# Mutating a minibinder against an endogenous retrovirus Env protein

The target was the endogenous retrovirus group FC1 Env polyprotein from Odontoceti.

Target sequence: MLQVAGISLASPLVAAAIGGGALTHSVSTSRDLEQKLQLAIEASATSITSLQRQITSVARVALQNRRALDLLTADKGGTCLFLQEECCYYISETGVVEDNVDALRRLKEELQRRQRQSTSPIPDWWRSTLYTWLTPILGP

Starting binder: LSEREMDRILDEIERRYDFSRDARIILRVGARFMRRYLSGRVREEVMRIFVRFTVKVYEENGGRLSLDDAYGIVELFLEFIEIIQRRQ

Predicted starting complex, target first:
């Protein structure tokens, strides 16, 4: 659900938002690991929503200006014919972005419900196995 | 390893192994989050180990990966990533 065909909304928008400070206040300890994941999910959704709002606002102003120019050049067939150019149009994917943000928020709520219902300790073999596999990276 | 390449690897793994839908989302979101705290060859190696470990848990569970398992895997990796970050 984070991957959208032809558009990787999570990749560039998440990178920009996190680089812009959404997660720069990251926790220095692993005291609350579930909060780290929930914060990452919410930060991604918030950043995507904010960027989409900015894009929509610019598009709205541009379309308003285009309508005014079409009215002013109506006797010439509109802006595009007056300028002898192909008409540009705006392709909105706002609905797809909103659906993906809603899916992320629903998943966050489901995770919160599951944590309240069940607390399963991590099996001992998970930690020992992972430590062994990460030893070349961790060093001595 | 770009985010597109990682997404493709995760897509291939998700097709090959029967993960729950919510587990797939958690693993994918977690993988992207973890990549932001790693760089270079360390990032590449840790993400490969993440994939390998996820498959290992699936196999040890008798061909299943629950949402709790996916969440636990991401939490454990975040703990080790913090350790790796401190040593750098």
């Amino acid at each position: 659900m984070l991957q959208v065909a032809g558009i990787s909304l999570a990749s560039p928008l998440v990178a920009a938002a996190i680089g812009g400070g959404a997660l720069t206040h990251s926790v220095s300890t692993s005291r609350d690991l579930e909060q780290k994941l929930q914060l990452a999910i919410e930060a991604s959704a918030t950043s995507i929503t904010s960027l989409q709002r900015q894009i929509t606002s610019v598009a709205r102003v541009a379309l308003q200006n285009r309508r005014a120019l079409d009215l002013l050049t109506a006797d010439k067939g509109g802006t595009c014919l007056f300028l002898q150019e192909e008409c540009c149009y705006y392709i909105s994917e706002t609905g797809v972005v909103e659906d993906n943000v809603d899916a992320l928020r629903r998943l966050k709520e489901e995770l919160q419900r599951r944590q309240r219902q069940s607390t399963s300790p991590i099996p001992d073999w998970w930690r020992s196995t992972l430590y062994t596999w990460l030893t070349p990276i961790l060093g001595p | 390893l770009s985010e597109r390449e990682m997404d493709r690897i995760l897509d291939e793994i998700e097709r090959r192994y029967d993960f729950s839908r919510d587990a797939r989302i958690i693993l994918r979101v977690g993988a992207r989050f973890m990549r932001r705290y790693l760089s270079g060859r360390v990032r590449e190696e840790v993400m490969r180990i993440f994939v390998r470990f996820t498959v290992k848990v699936y196999e040890e569970n008798g061909g299943r990966l629950s949402l709790d398992d996916a969440y636990g895997i991401v939490e454990l990796f975040l703990e080790f990533i913090e350790i790796i970050q401190r040593r750098q």

Every structure and binding effect described here was predicted by computation, and none was measured.

1. The first variant made E3L, R52Y, F53I and E82N in the starting design, the initial baseline. Binder R52 had rested on target W133 and F53 on target W126, T129 and W133, while E82 grazed the target and E3 had no steady contact. The predicted effect was negative. The variant could not be placed reliably on the target, so there were no new contacts to explain why.

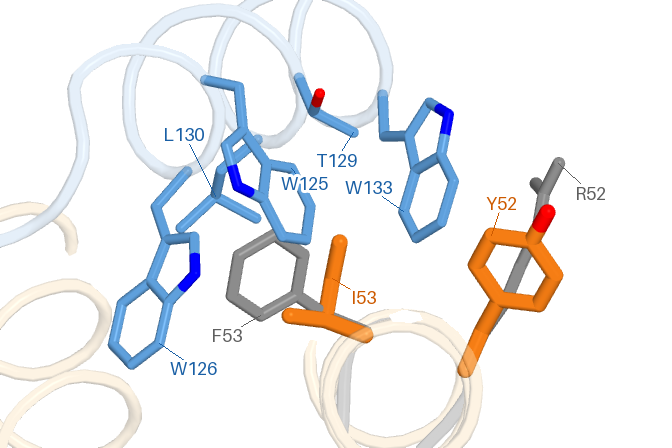
F53I and R52Y, overlaid on the earlier pose near target W126 and W133, with old side chains gray, new ones orange and target residues blue. Throughout, dashed lines are the polar contacts of just the one model drawn; the text follows the consensus of the predictions, so the two can differ.

2. E75R reversed a charge on the binder's fourth helix, where the glutamate had touched target L33 and sat near target E34. The predicted effect was strongly positive, and this variant became the baseline. The arginine lay against E34 and formed a salt bridge with it. Removing a repulsion between two acids, and offering an attraction instead, probably explains the gain.

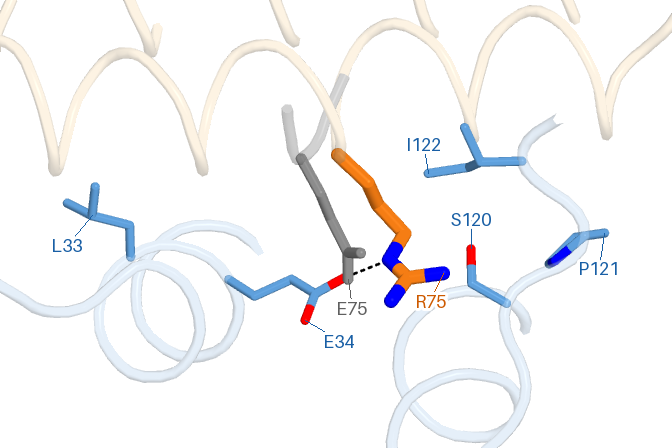
E75R beside target L33, E34 and I122.

3. Next came V29I, E45H, F53E and V57K. Binder V29 had contacted target L9 and I41, E45 target I137, V57 target W126, and F53 the target patch from W126 to W133. Together they had a negative predicted effect. The pose shifted, and although I29 and H45 found contacts, E53 kept only W133 and K57 had no steady partner. Putting two charges against a greasy surface may have been the cost.

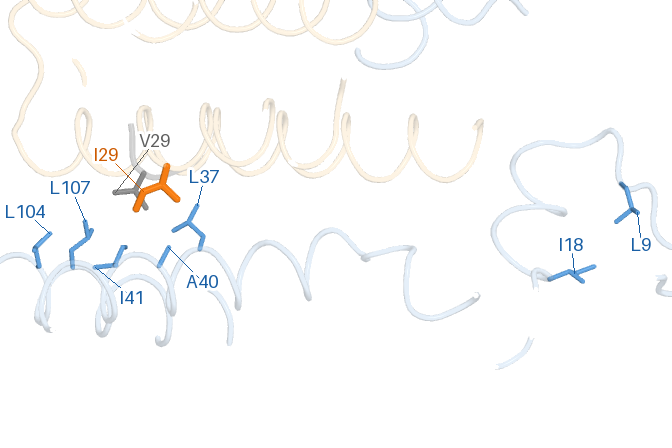
V29I among target L9, L37 and I41.

4. This variant combined D68L, F80Y, I84Q and R86M. Binder D68 had formed a salt bridge with target R114, F80 had nestled among target L130, Y131, L134 and L138, I84 had touched L138, and R86 made only glancing contact. The predicted effect was strongly negative. Y80 and Q84 added hydrogen bonds around target T135, G139 and P140, but L68 gave up the salt bridge. Those new bonds may have been worth little, since polar groups must shed water to make them.

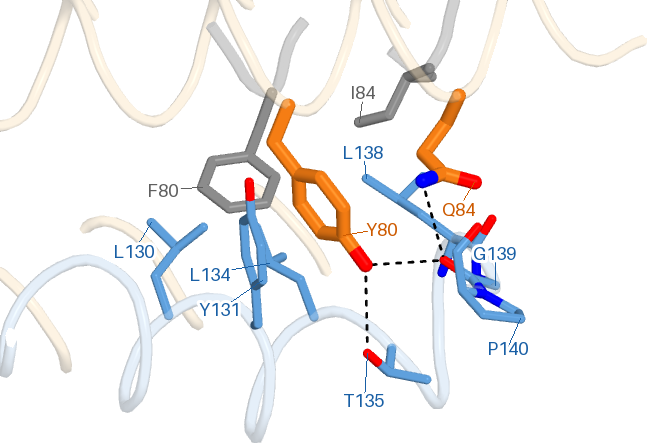
F80Y and I84Q near target L134, T135, L138 and G139.

5. R28V, F77M, E82W and I83L were tried together. In the baseline, binder R28 touched target A10, F77 leaned on target L130, E82 hydrogen-bonded to target S30, and I83 sat at the fringe. The predicted effect came out negative. In a shifted pose, V28 met target P12, M77 kept L130, and W82 traded S30 for target V27. Binder D68 also lost its contact with target R114, so the displacement may have mattered more than any one side chain.

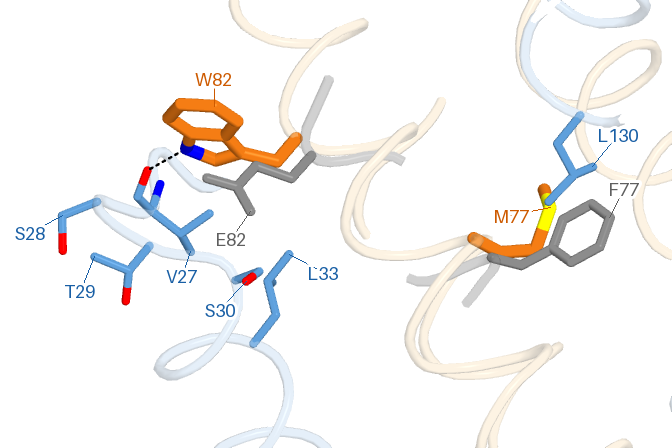
E82W and F77M with target V27, S30 and L130.

6. V29L, E60D, L78F and F80Y came next. Binder V29 had touched target L9 and I41, E60 target W125, L78 target L33 and E34, and F80 the target cluster around L134. A large positive effect was predicted, and all four were carried into the new baseline. L29 added target L37 and A40, and F78 added target S30 and L37, while D60 and Y80 gained no partners. Fuller hydrophobic packing around L37 is a plausible reason, though no mutation was isolated. F80Y had also been in variant 4, so its own contribution remained unclear.

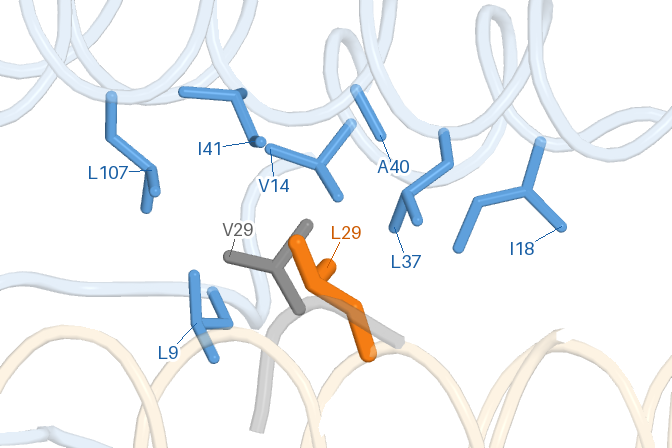
V29L among target L9, L37, A40 and I41.

7. E79V replaced a binder glutamate that had formed a salt bridge with target R127. On its own, it had a strongly negative predicted effect. The binder settled into a different pose, with V79 against target I18. Valine cannot pair with arginine, and the shift suggests that the salt bridge had helped hold the binder in register.

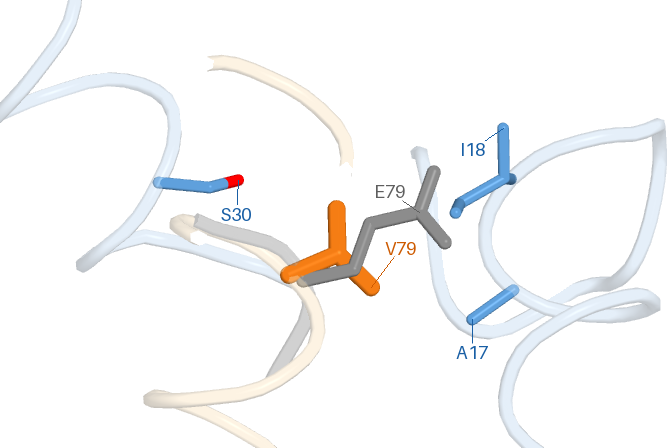
E79V near target A17, I18 and S30, with the old binder overlaid on the new pose.

8. R36H altered the binder's second helix, where R36 had lain on target I18 and hydrogen-bonded to the backbone of target G19 and G21. Here the predicted effect was negative. Histidine made no steady contact, and neighboring binder Y37 lost its hold on target G19 and G20. A glycine-rich loop offers mostly backbone to grip, and the shorter side chain probably could not reach it.

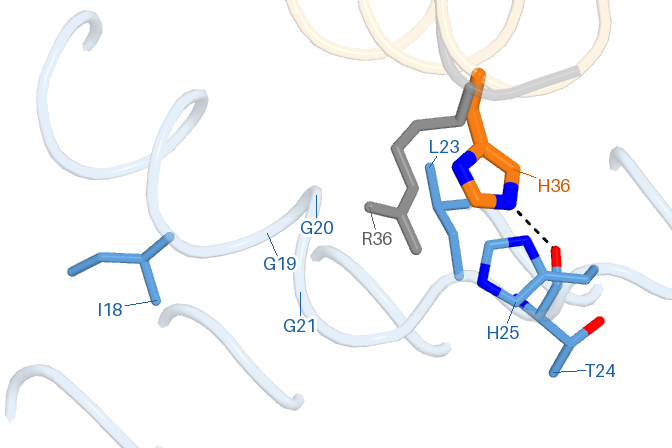
R36H beside target I18 and the G19 to G21 loop.

9. F77W enlarged a binder ring that had rested on target L130. The predicted effect was negative. Tryptophan kept L130 and also reached target L134, while binder Y37 lost a hydrogen bond to target G20. The contacts do not clearly explain this result, but touching more of the target was not enough.

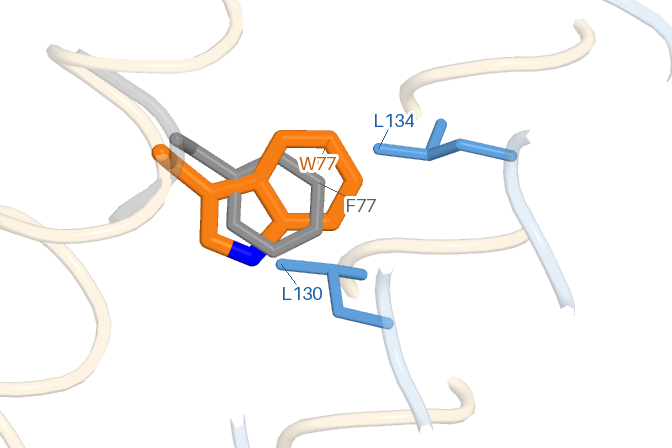
F77W next to target L130 and L134.

10. This variant carried I26Y, R36S, L67N and Q85L. Binder I26 had sat against target L107 and L111, L67 against target L107 and E110, R36 along the target's glycine loop, and Q85 against target V27 and the backbone of S28. The predicted effect was sharply negative. Y26 exchanged L107 for target L37, and the other three barely reached the target. Losing hydrophobic cover on L107 along with hydrogen bonds to two loops probably added up.

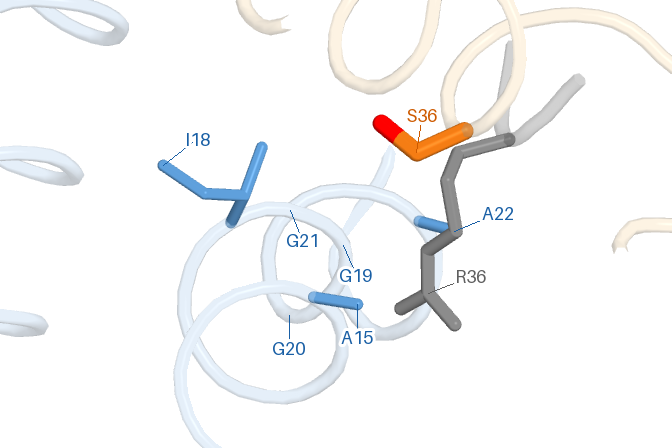
R36S near target I18, G19, G21 and A22.

11. Y37A, E45S, K56F and I73L followed. Binder Y37 had hydrogen-bonded to the backbone of target I18 and G20 and touched target L33. Binder E45 had met target I137, K56 target T129 and W133, and I73 target W126. The set had a negative predicted effect. S45 and L73 kept their partners and F56 touched target W125 and W133, but A37 had no steady contact. Removing the tyrosine's ring and hydroxyl seems the likeliest cause.

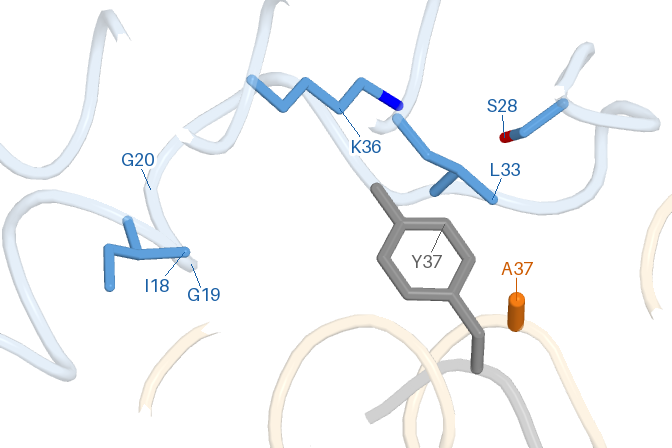
Y37A near target I18, G19, G20 and L33.

12. F33L, S66D, R75E and L76I were made at once. Binder F33 had spanned target I18, L33, K36 and L37, and R75 had touched target E34, S120 and I122. Binder L76 had sat among target I122, W126, R127 and L130, while S66 had no steady partner. The predicted effect was strongly negative. The pose moved, I76 kept its contacts, and the binder's new L33 retained only target L37. E75 lost the S120 loop and undid the charge reversal of variant 2, which probably contributed.

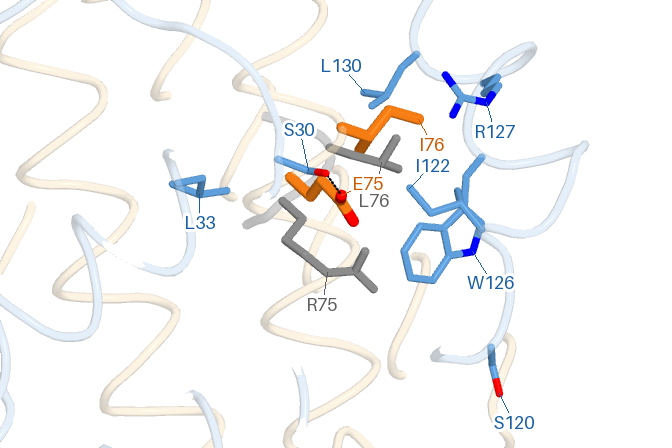
L76I and R75E with target S30, L33, I122 and W126.

13. F78Y added a hydroxyl to the binder ring lying against target S30, L33, E34 and L37. That one atom had a large negative predicted effect. Tyrosine kept only L33 from this set and picked up target V27. The site probably lacked room, or a suitable partner, for a polar tip.

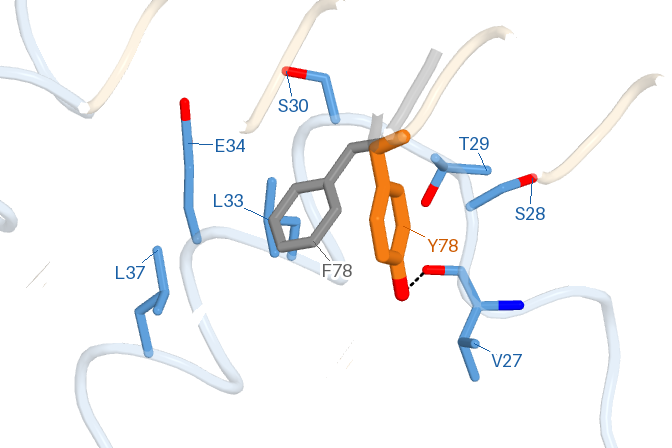
F78Y among target V27, S30, L33, E34 and L37.

14. F78I put a branched aliphatic side chain in place of the same ring, between target S30, L33, E34 and L37. The predicted effect was heavily negative. Isoleucine touched only L33, and binder L29 lost target L37 as well. Hydrophobicity alone apparently did not suffice, and the site seemed to need phenylalanine's reach and flat shape.

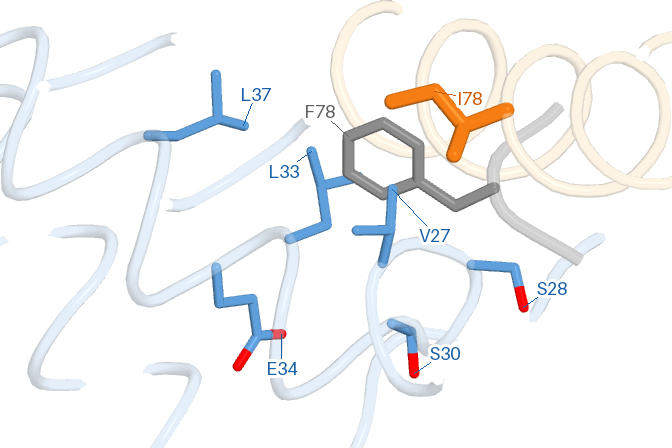
F78I near target S30, L33, E34 and L37.

15. R21E, R24K and G30A were combined with F78Y. Binder R21 had hydrogen-bonded to target N100, R24 had touched target V4, G30 had no steady contact, and F78 occupied its site by target L33 and L37. A strongly negative effect was predicted. E21 and K24 made no steady contacts, A30 grazed L37, and Y78 again missed E34 and L37. Given variant 13, the tyrosine could account for the drop by itself.

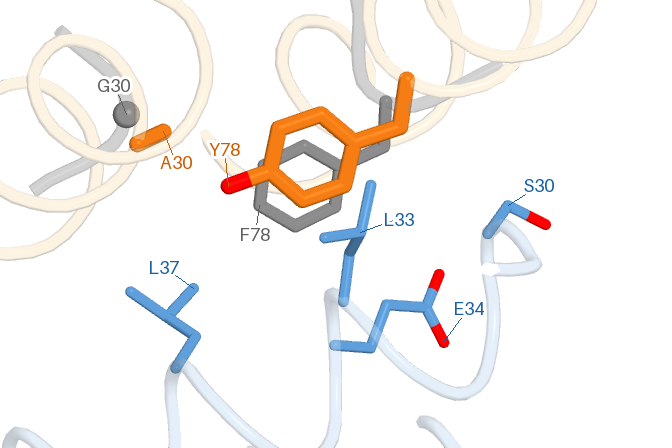
F78Y and G30A with target S30, L33, E34 and L37.

16. F53M exchanged the binder ring that had covered target W126, T129, L130 and W133 for a flexible side chain. The predicted effect was essentially neutral, and the baseline stayed. Methionine dropped T129 and L130 but still touched both tryptophans. A long nonpolar side chain may be enough here, which would fit the poorer showing of the variants carrying shorter isoleucine or charged glutamate.

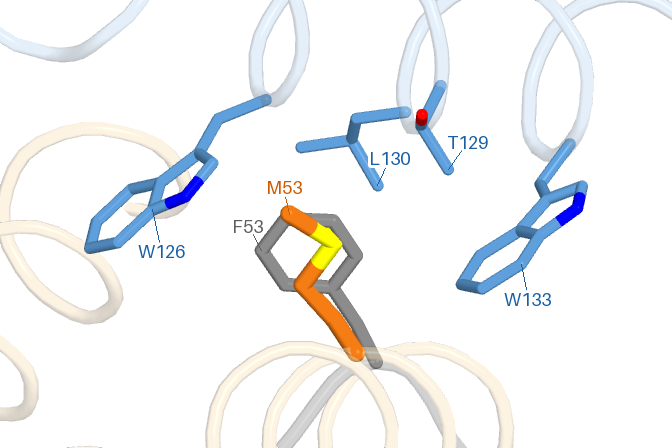
F53M beside target W126, T129, L130 and W133.

The best design overall was variant 6, which carried V29L, E60D, E75R, L78F and F80Y. It was predicted to bind far better than the starting design, with a confidently modelled interface.

Final binder: LSEREMDRILDEIERRYDFSRDARIILRLGARFMRRYLSGRVREEVMRIFVRFTVKVYEDNGGRLSLDDAYGIVRLFFEYIEIIQRRQ

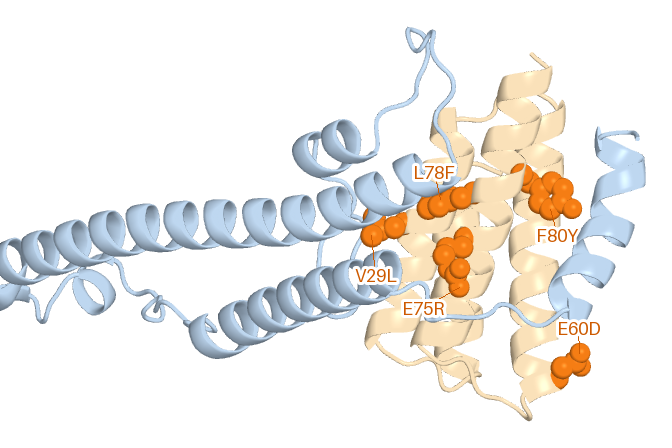
The final complex, with the target pale blue, the binder pale orange and the side chains that differ from the start as orange spheres.

For this target, the predictions favor nonpolar cover over two helical surfaces. Binder L29, F33 and F78 gathered around target L37, with I25, I26 and L67 on nearby target L107. Position 78 was especially demanding, preferring phenylalanine to both tyrosine and isoleucine. On the second surface, binder I49, F53, L76, F77 and Y80 covered the target from W126 to L138. Position 53 accepted phenylalanine or methionine, while 77 did better with phenylalanine than tryptophan.

Around these patches, the predictions favor complementary charges and long polar side chains. Single mutations supported arginine at binder 75 near target E34, glutamate at 79 opposite target R127, and arginine at 36 on the target's glycine loop. R75 no longer formed its salt bridge in the final model, so avoiding an acid there may matter more than the bridge itself. Binder Y37 on the same glycine loop and D68 opposite target R114 also looked worth keeping, though they were only changed in combinations.

The computed results argue against an acid facing target E34, charges on the tryptophan patch, shorter side chains at the glycine loop, and added bulk or hydroxyl groups where a phenylalanine already fits.